Design review of a nanobody against a RadC-like JAB domain protein

A phenylalanine lies on a strand of the target, a RadC-like JAB domain-containing protein from Sphingobacterium, and three side chains of the starting nanobody gather around it. Two tyrosines extend this aromatic surface toward a pair of aspartates.

Target sequence: MSHFVHTFSISSTVLTKKKEVLDYLNLRVPGILFTAIYLDDHLTYLFVKTKGRVSDLILLLLVQKGIVTQLLNSDVSNGNVDIPIIV

Starting nanobody: QVQLVESGGGLVQAGGSLRLSCAASGFTSSNYVMRWYRQAPGKEREWVAAIHWGSGITYYADSVKGRFTISRDNAKNTVYLQMNSLKPEDTAVYYCNVVDLSNFRRLTSYWGQGTQVTVSA

Structure prediction before any mutation:
Amino acid sequence: MSHFVHTFSISSTVLTKKKEVLDYLNLRVPGILFTAIYLDDHLTYLFVKTKGRVSDLILLLLVQKGIVTQLLNSDVSNGNVDIPIIV
Amino acid sequence: QVQLVESGGGLVQAGGSLRLSCAASGFTSSNYVMRWYRQAPGKEREWVAAIHWGSGITYYADSVKGRFTISRDNAKNTVYLQMNSLKPEDTAVYYCNVVDLSNFRRLTSYWGQGTQVTVSA
């Protein structure tokens, strides 16, 4: 069964309320398998792996929670994401 | 192997314009962020602008908003930084950087070698 990984840029303010935001998503988004948040210099990324194509729902919920959010990518994954680096 | 090559730097008078280029190779995904940083002598490196390759979404530091524009050319795997209304304070070595978002378990980043921009009063 194929899974999906959704990549968002989000406001860094989420880092001070991570548990609240992640709990909110887990309650309202069906099929979340796991999440990761990565702080990179001036951008904060949220990755969400799900069973279904729910990137629009996740985006809506984050915006409704008052979090500045942009969808960067949504793609199929089988749990192992290997993107070859081609020289 | 990921490689980044910057070009387009030079000497320009205040109020002038330059366009920097960053040619990238070695990627097969569109889920990455290309970034420009700059560093003046004796100062800390400063983030300038970013573009997410796949979506085209752009981000700017406050110090350059309205003056600099980041863009991409998909056919050439190249990111541009159009710098207008240049000020002496923009003098620095400009570096291209990329962060690969395709594997959230291992985010990796790569740096170019830099191109000098000098803005004379």

All structures and changes in binding here come from computation, not measurement. Numbering runs sequentially along each chain and follows no antibody scheme. Each design is made from the best one so far, called the template.

The first design carries H52I and S55A in CDR2, where H52 rests against target L72 and S55 grazes target L71 and L72. Predicted affinity turns out far lower, and no reliable complex emerges. Losing the histidine ring may be responsible, but the two swaps cannot be separated.

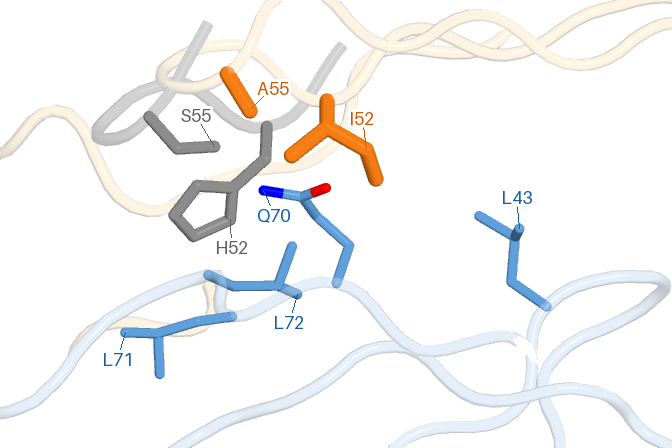
H52I and S55A near target L43, Q70, L71 and L72, with old side chains gray, new ones orange and target residues blue. Here and below, any dashes link polar atoms that lie close in one sampled model; the discussion ignores those that don't recur across predictions.

T28W and S55F put large rings at a CDR1 position with no steady target contact and at the serine beside target L71 and L72. This design is predicted to bind much more weakly than the template. Its placement is uncertain, so crowding near the leucines is only a possible cause.

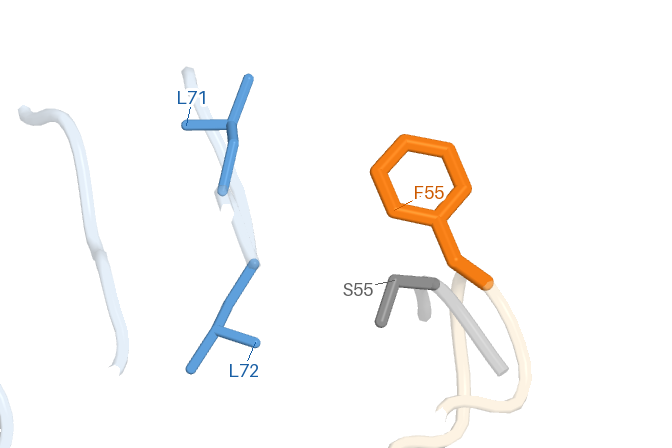
S55F beside target L71 and L72.

I57K changes a CDR2 residue lying against target Q70, and L107M a CDR3 residue touching target Y38 and F47. Modelled binding is diminished. Both new side chains keep those partners, K57 also reaches target L72, and binder F104 adds target A36, so the contacts do not explain the decline.

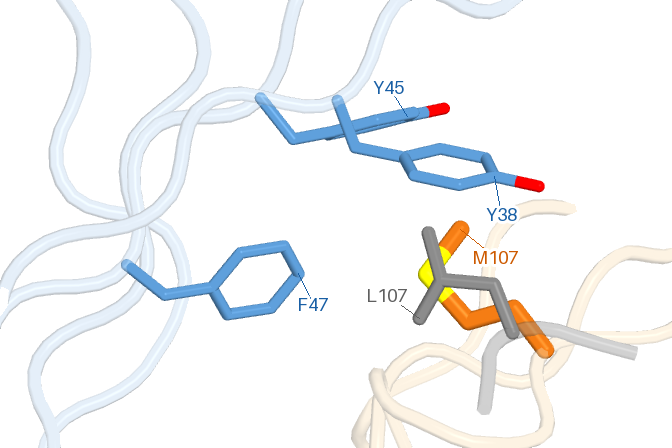
L107M with target Y38, Y45 and F47.

H52F replaces the histidine on target L72, while N103V replaces a CDR3 asparagine that brushes target V81. In the prediction, binding worsens sharply, with no dependable bound arrangement. Both replacements tried for H52 remove its polar nitrogens, which may matter, but each comes with a second swap.

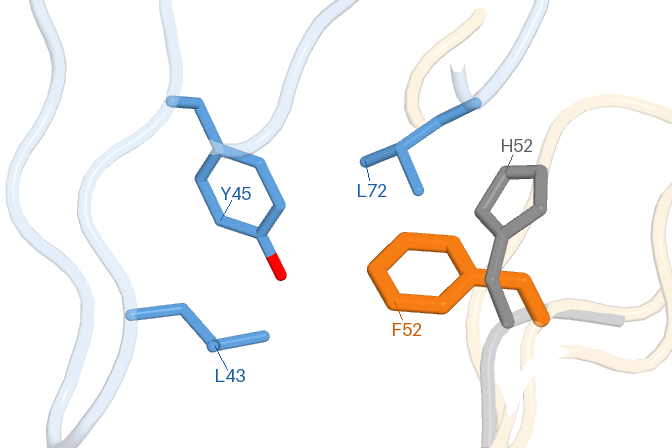
H52F with target L43, Y45 and L72.

A50P alters a CDR2 alanine in slight contact with target L43. With this swap, the nanobody is expected to bind far more loosely. It cannot be placed with confidence, perhaps because proline restricts the backbone and removes an amide hydrogen, distorting the start of CDR2.

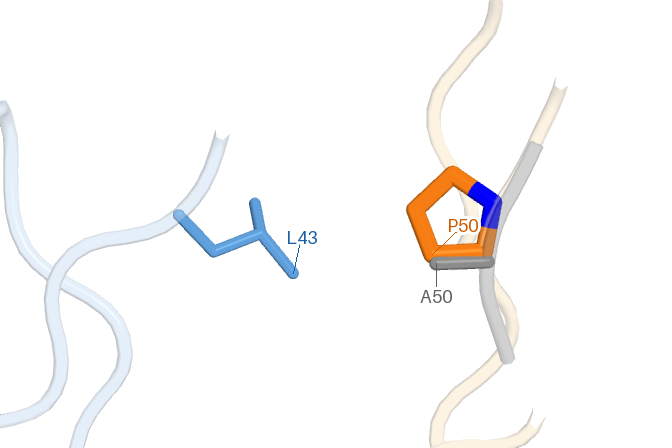
A50P beside target L43.

S29L changes a CDR1 serine that has no lasting contact with the target. The computed verdict is an impaired binder. Leucine finds no steady partner either, leaving the loss unexplained by the interface.

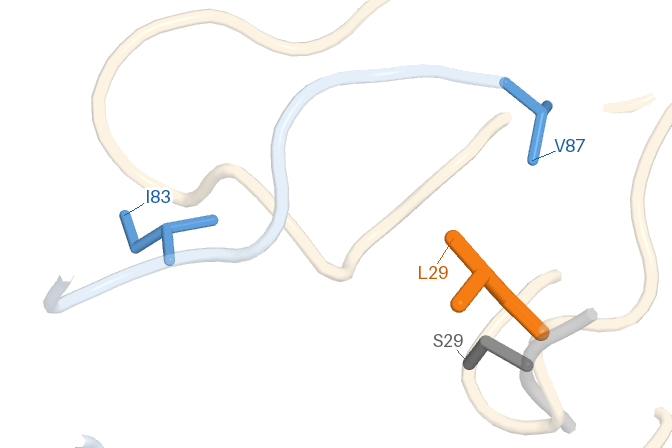
S29L with target I83 and V87.

N31Q lengthens a CDR1 side chain that hydrogen-bonds to target T7 and sits against target N73. Predicted affinity comes out much lower. Glutamine still touches N73 but loses the bond to T7, which suggests that the amide needs the exact reach of asparagine.

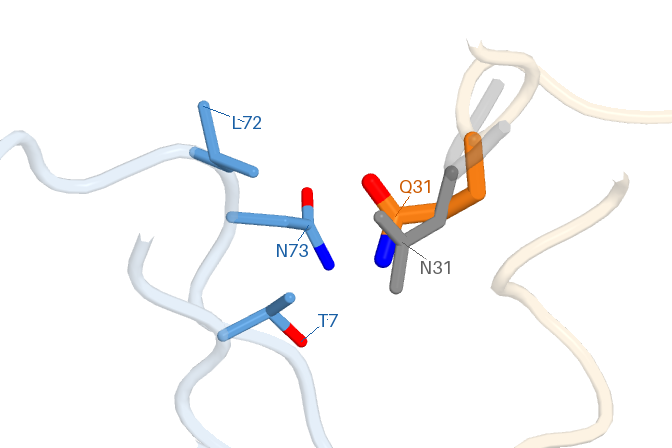
N31Q with target T7, L72 and N73.

V99K puts a positive charge in CDR3, where valine only skims target D40 and Y45. This design is predicted to bind more strongly and becomes the template. K99 lies against D40 and forms a salt bridge with it. The likely gain is that a long, flexible side chain brings a complementary charge to an acid the short valine hardly reaches.

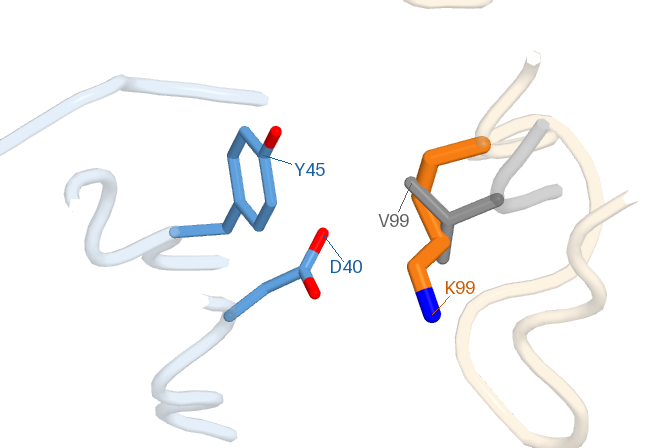
V99K with target D40 and Y45.

On the K99 template, N31Y places a ring where asparagine meets target T7 and N73. Modelled binding is greatly diminished, and no trustworthy complex results. Tyrosine can form hydrogen bonds, but its hydroxyl probably sits too far out to stand in for the amide.

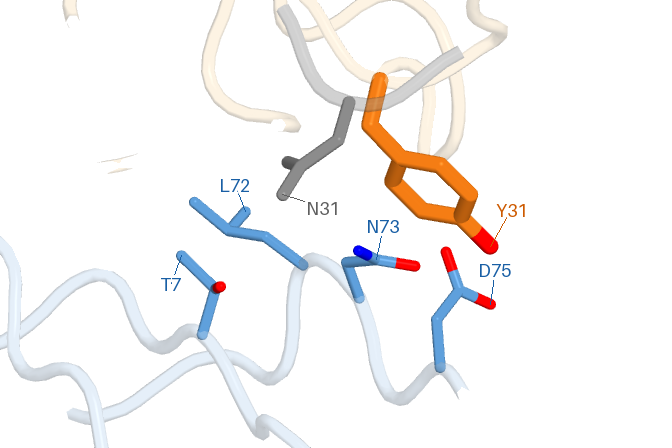
N31Y with target T7, L72, N73 and D75.

I57E and Y59Q come together in CDR2. I57 touches target Q70, while Y59 hydrogen-bonds to target S9 and Q70 and leans on target L43. Computed binding worsens greatly. E57 touches Q70 and L72 and hydrogen-bonds to Q70, but Q59 keeps only the L43 contact. The new bond may not repay the loss of the tyrosine's ring and bonds, and a charge beside leucine could carry its own cost.

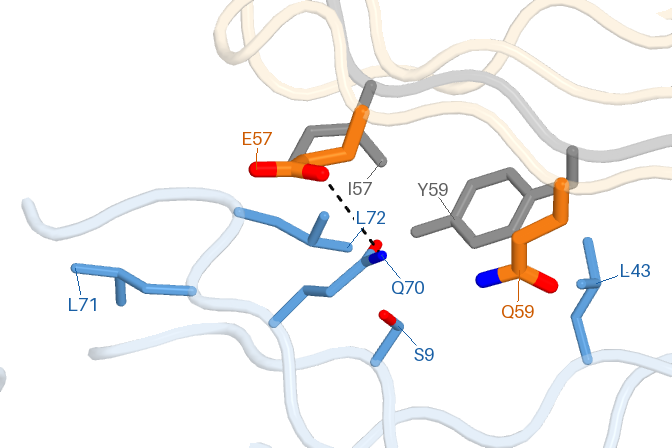
I57E and Y59Q with target S9, L43, Q70 and L72.

L101W enlarges the CDR3 leucine nestled against target Y45 and F47. With tryptophan there, the nanobody is expected to bind much more loosely. No convincing placement is found, plausibly because the space by these rings fits a leucine but not a broad, rigid indole.

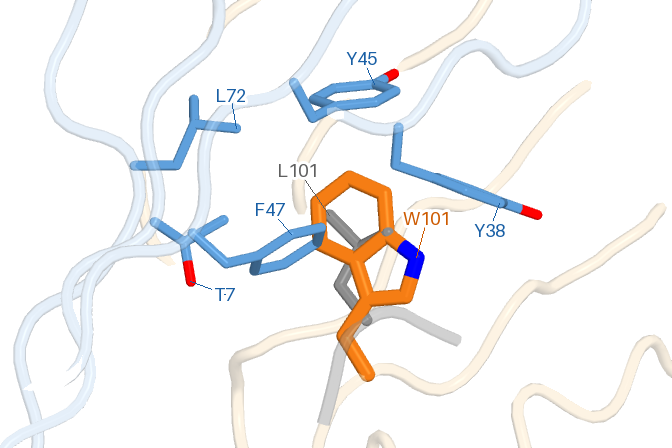
L101W among target Y38, Y45 and F47.

L107Y replaces the leucine that touches target Y38 and F47. The prediction is a weaker binder. Tyrosine keeps Y38 but loses F47. Binder F104 also trades target V5 for P84, and binder Y59 gains packing against target S9 while losing its bond to Q70. The larger side chain seems to shift the fit across the interface.

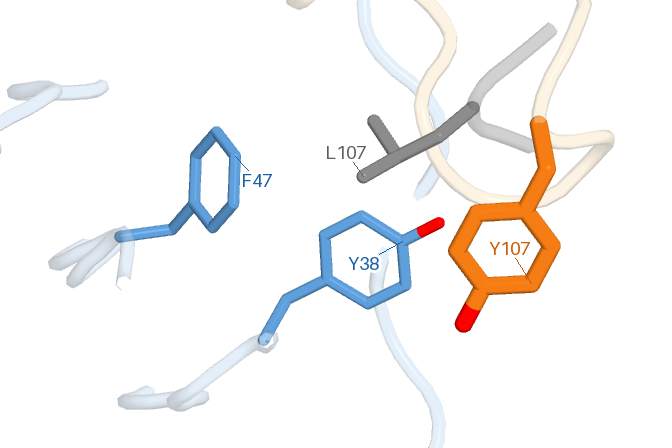
L107Y with target Y38 and F47.

V33K and R35Y alter two CDR1 residues, a valine against target Y45 and an arginine salt-bridged to target D40. Predicted affinity turns out far lower, with no reliable bound structure. Tyrosine cannot replace the arginine's charge, and lysine may suit the spot by Y45 poorly, so either swap could be responsible.

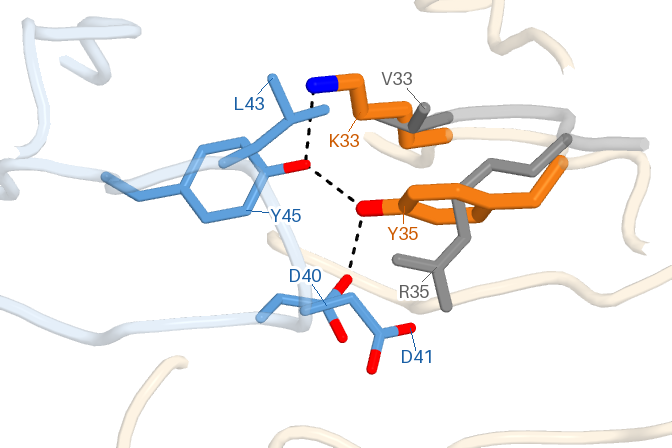
V33K and R35Y with target D40, D41, L43 and Y45.

N31S shortens the residue that meets target T7 and N73. This design is computed to bind far more weakly than the template, and its position on the target is unresolved. Shorter, longer and aromatic replacements all fare badly, supporting the idea that asparagine's particular geometry matters more than polarity alone.

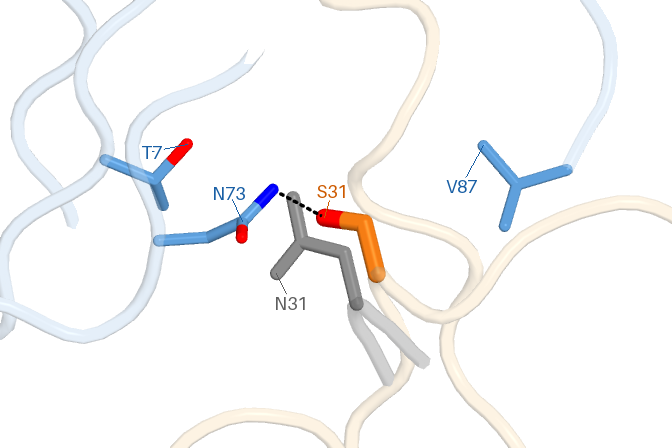
N31S with target T7, N73 and V87.

L101Y and R105H change the leucine on target Y45 and F47 and a CDR3 arginine that grazes target Y38 and V81. Modelled binding is much diminished, and the complex is poorly defined. This fits a lack of room for rings at binder position 101, although R105H may contribute.

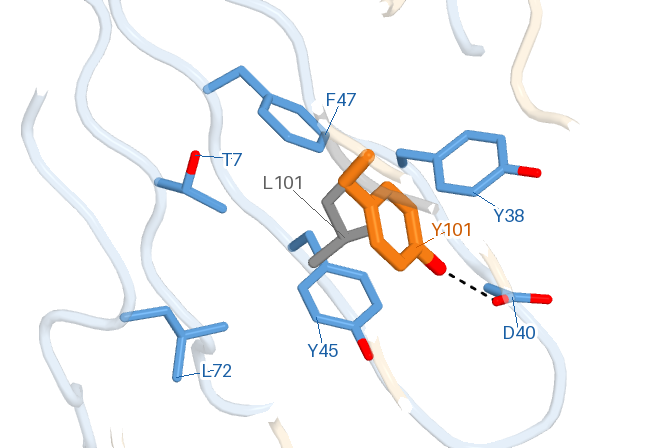
L101Y among target Y38, D40, Y45 and F47.

F104V is paired with L101W. L101 sits on target Y45 and F47, while F104 contacts target V5, F34 and F47 and makes a backbone hydrogen bond to target Y38. Predicted binding worsens steeply, leaving no credible complex. Since L101W does the same alone, this says little about valine at 104.

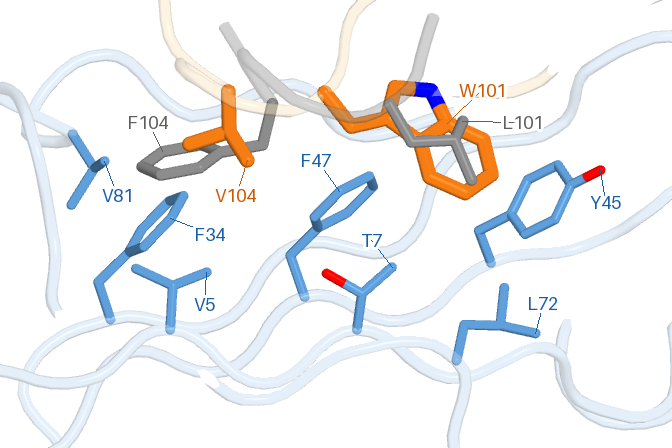
F104V and L101W with target V5, F34, Y45 and F47.

F104M and R105W replace that same phenylalanine, on target V5, F34 and F47, and the arginine at the edge of target Y38 and V81. The nanobody is now expected to bind more tightly, and both swaps join K99 in the template. M104 keeps the phenylalanine's partners and the backbone bond to Y38, while W105 settles against target F34, D82 and I83. The added packing is a plausible source of the gain, though neither swap is tested alone.

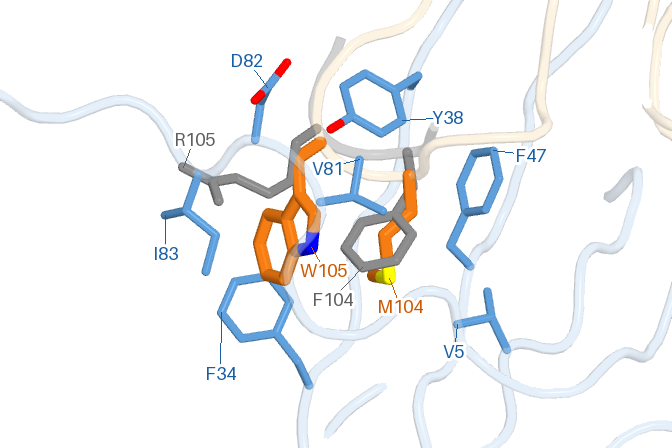
F104M and R105W with target V5, F34, Y38, F47, D82 and I83.

V33M and Y59W enlarge the valine on target Y45 and the tyrosine that touches target L43 and bonds to target S9 and Q70. The computed verdict is an improved binder, and both swaps are kept. M33 stays on Y45. W59 gives up the S9 bond but retains L43 and the Q70 bond and adds target L72, while binder M104 gains target K49. Tryptophan may help by covering both leucines while still donating a hydrogen bond, but methionine's share is unknown.

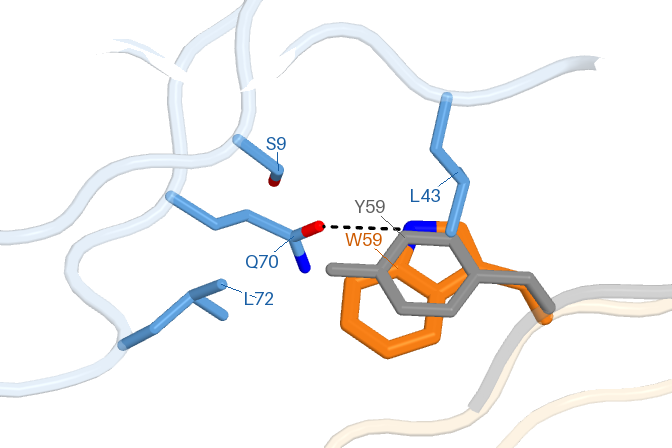
Y59W with target S9, L43, Q70 and L72.

This last design is the best overall, carrying V33M, Y59W, V99K, F104M and R105W. It is predicted to bind far better than the starting nanobody, and its interface is modelled with confidence.

Final sequence: QVQLVESGGGLVQAGGSLRLSCAASGFTSSNYMMRWYRQAPGKEREWVAAIHWGSGITWYADSVKGRFTISRDNAKNTVYLQMNSLKPEDTAVYYCNVKDLSNMWRLTSYWGQGTQVTVSA

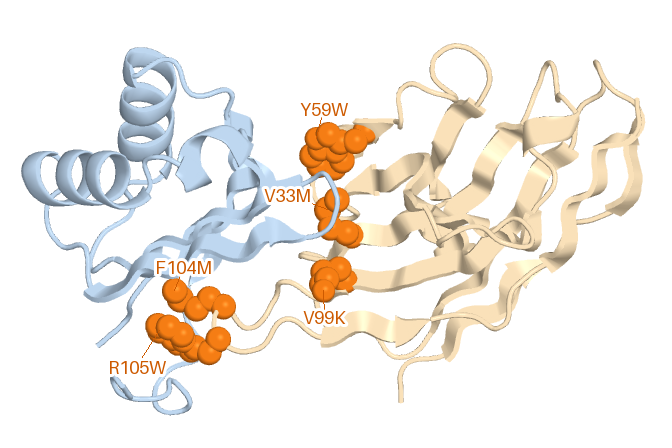
The final complex, with the target pale blue, the binder pale orange and side chains that differ from the start as orange spheres.

The predictions favor a binder that meets the target's aspartates with positive charge. In the final model, binder R35 forms salt bridges with target D40 and D41, and binder K99 with D40. Alongside them, framework Y37 hydrogen-bonds to target D41 and framework W47 rests on target H42.

Over the target's aromatic surface of Y38, Y45 and F47, the favored binder side chains are nonpolar and without rings: M33, L101, M104 and L107. Tryptophan appears to suit binder position 105, against target F34, and position 59, against target L43 and L72 with a bond to Q70, though both come from paired swaps. Binder position 31 is best left as asparagine, bonded to target T7.

The predictions argue against replacing binder N31, putting large rings at 101 or 107, proline at 50 or leucine at 29. Keeping binder R35, H52, S55 and I57 is also prudent, with less certainty, because each is changed only alongside another residue.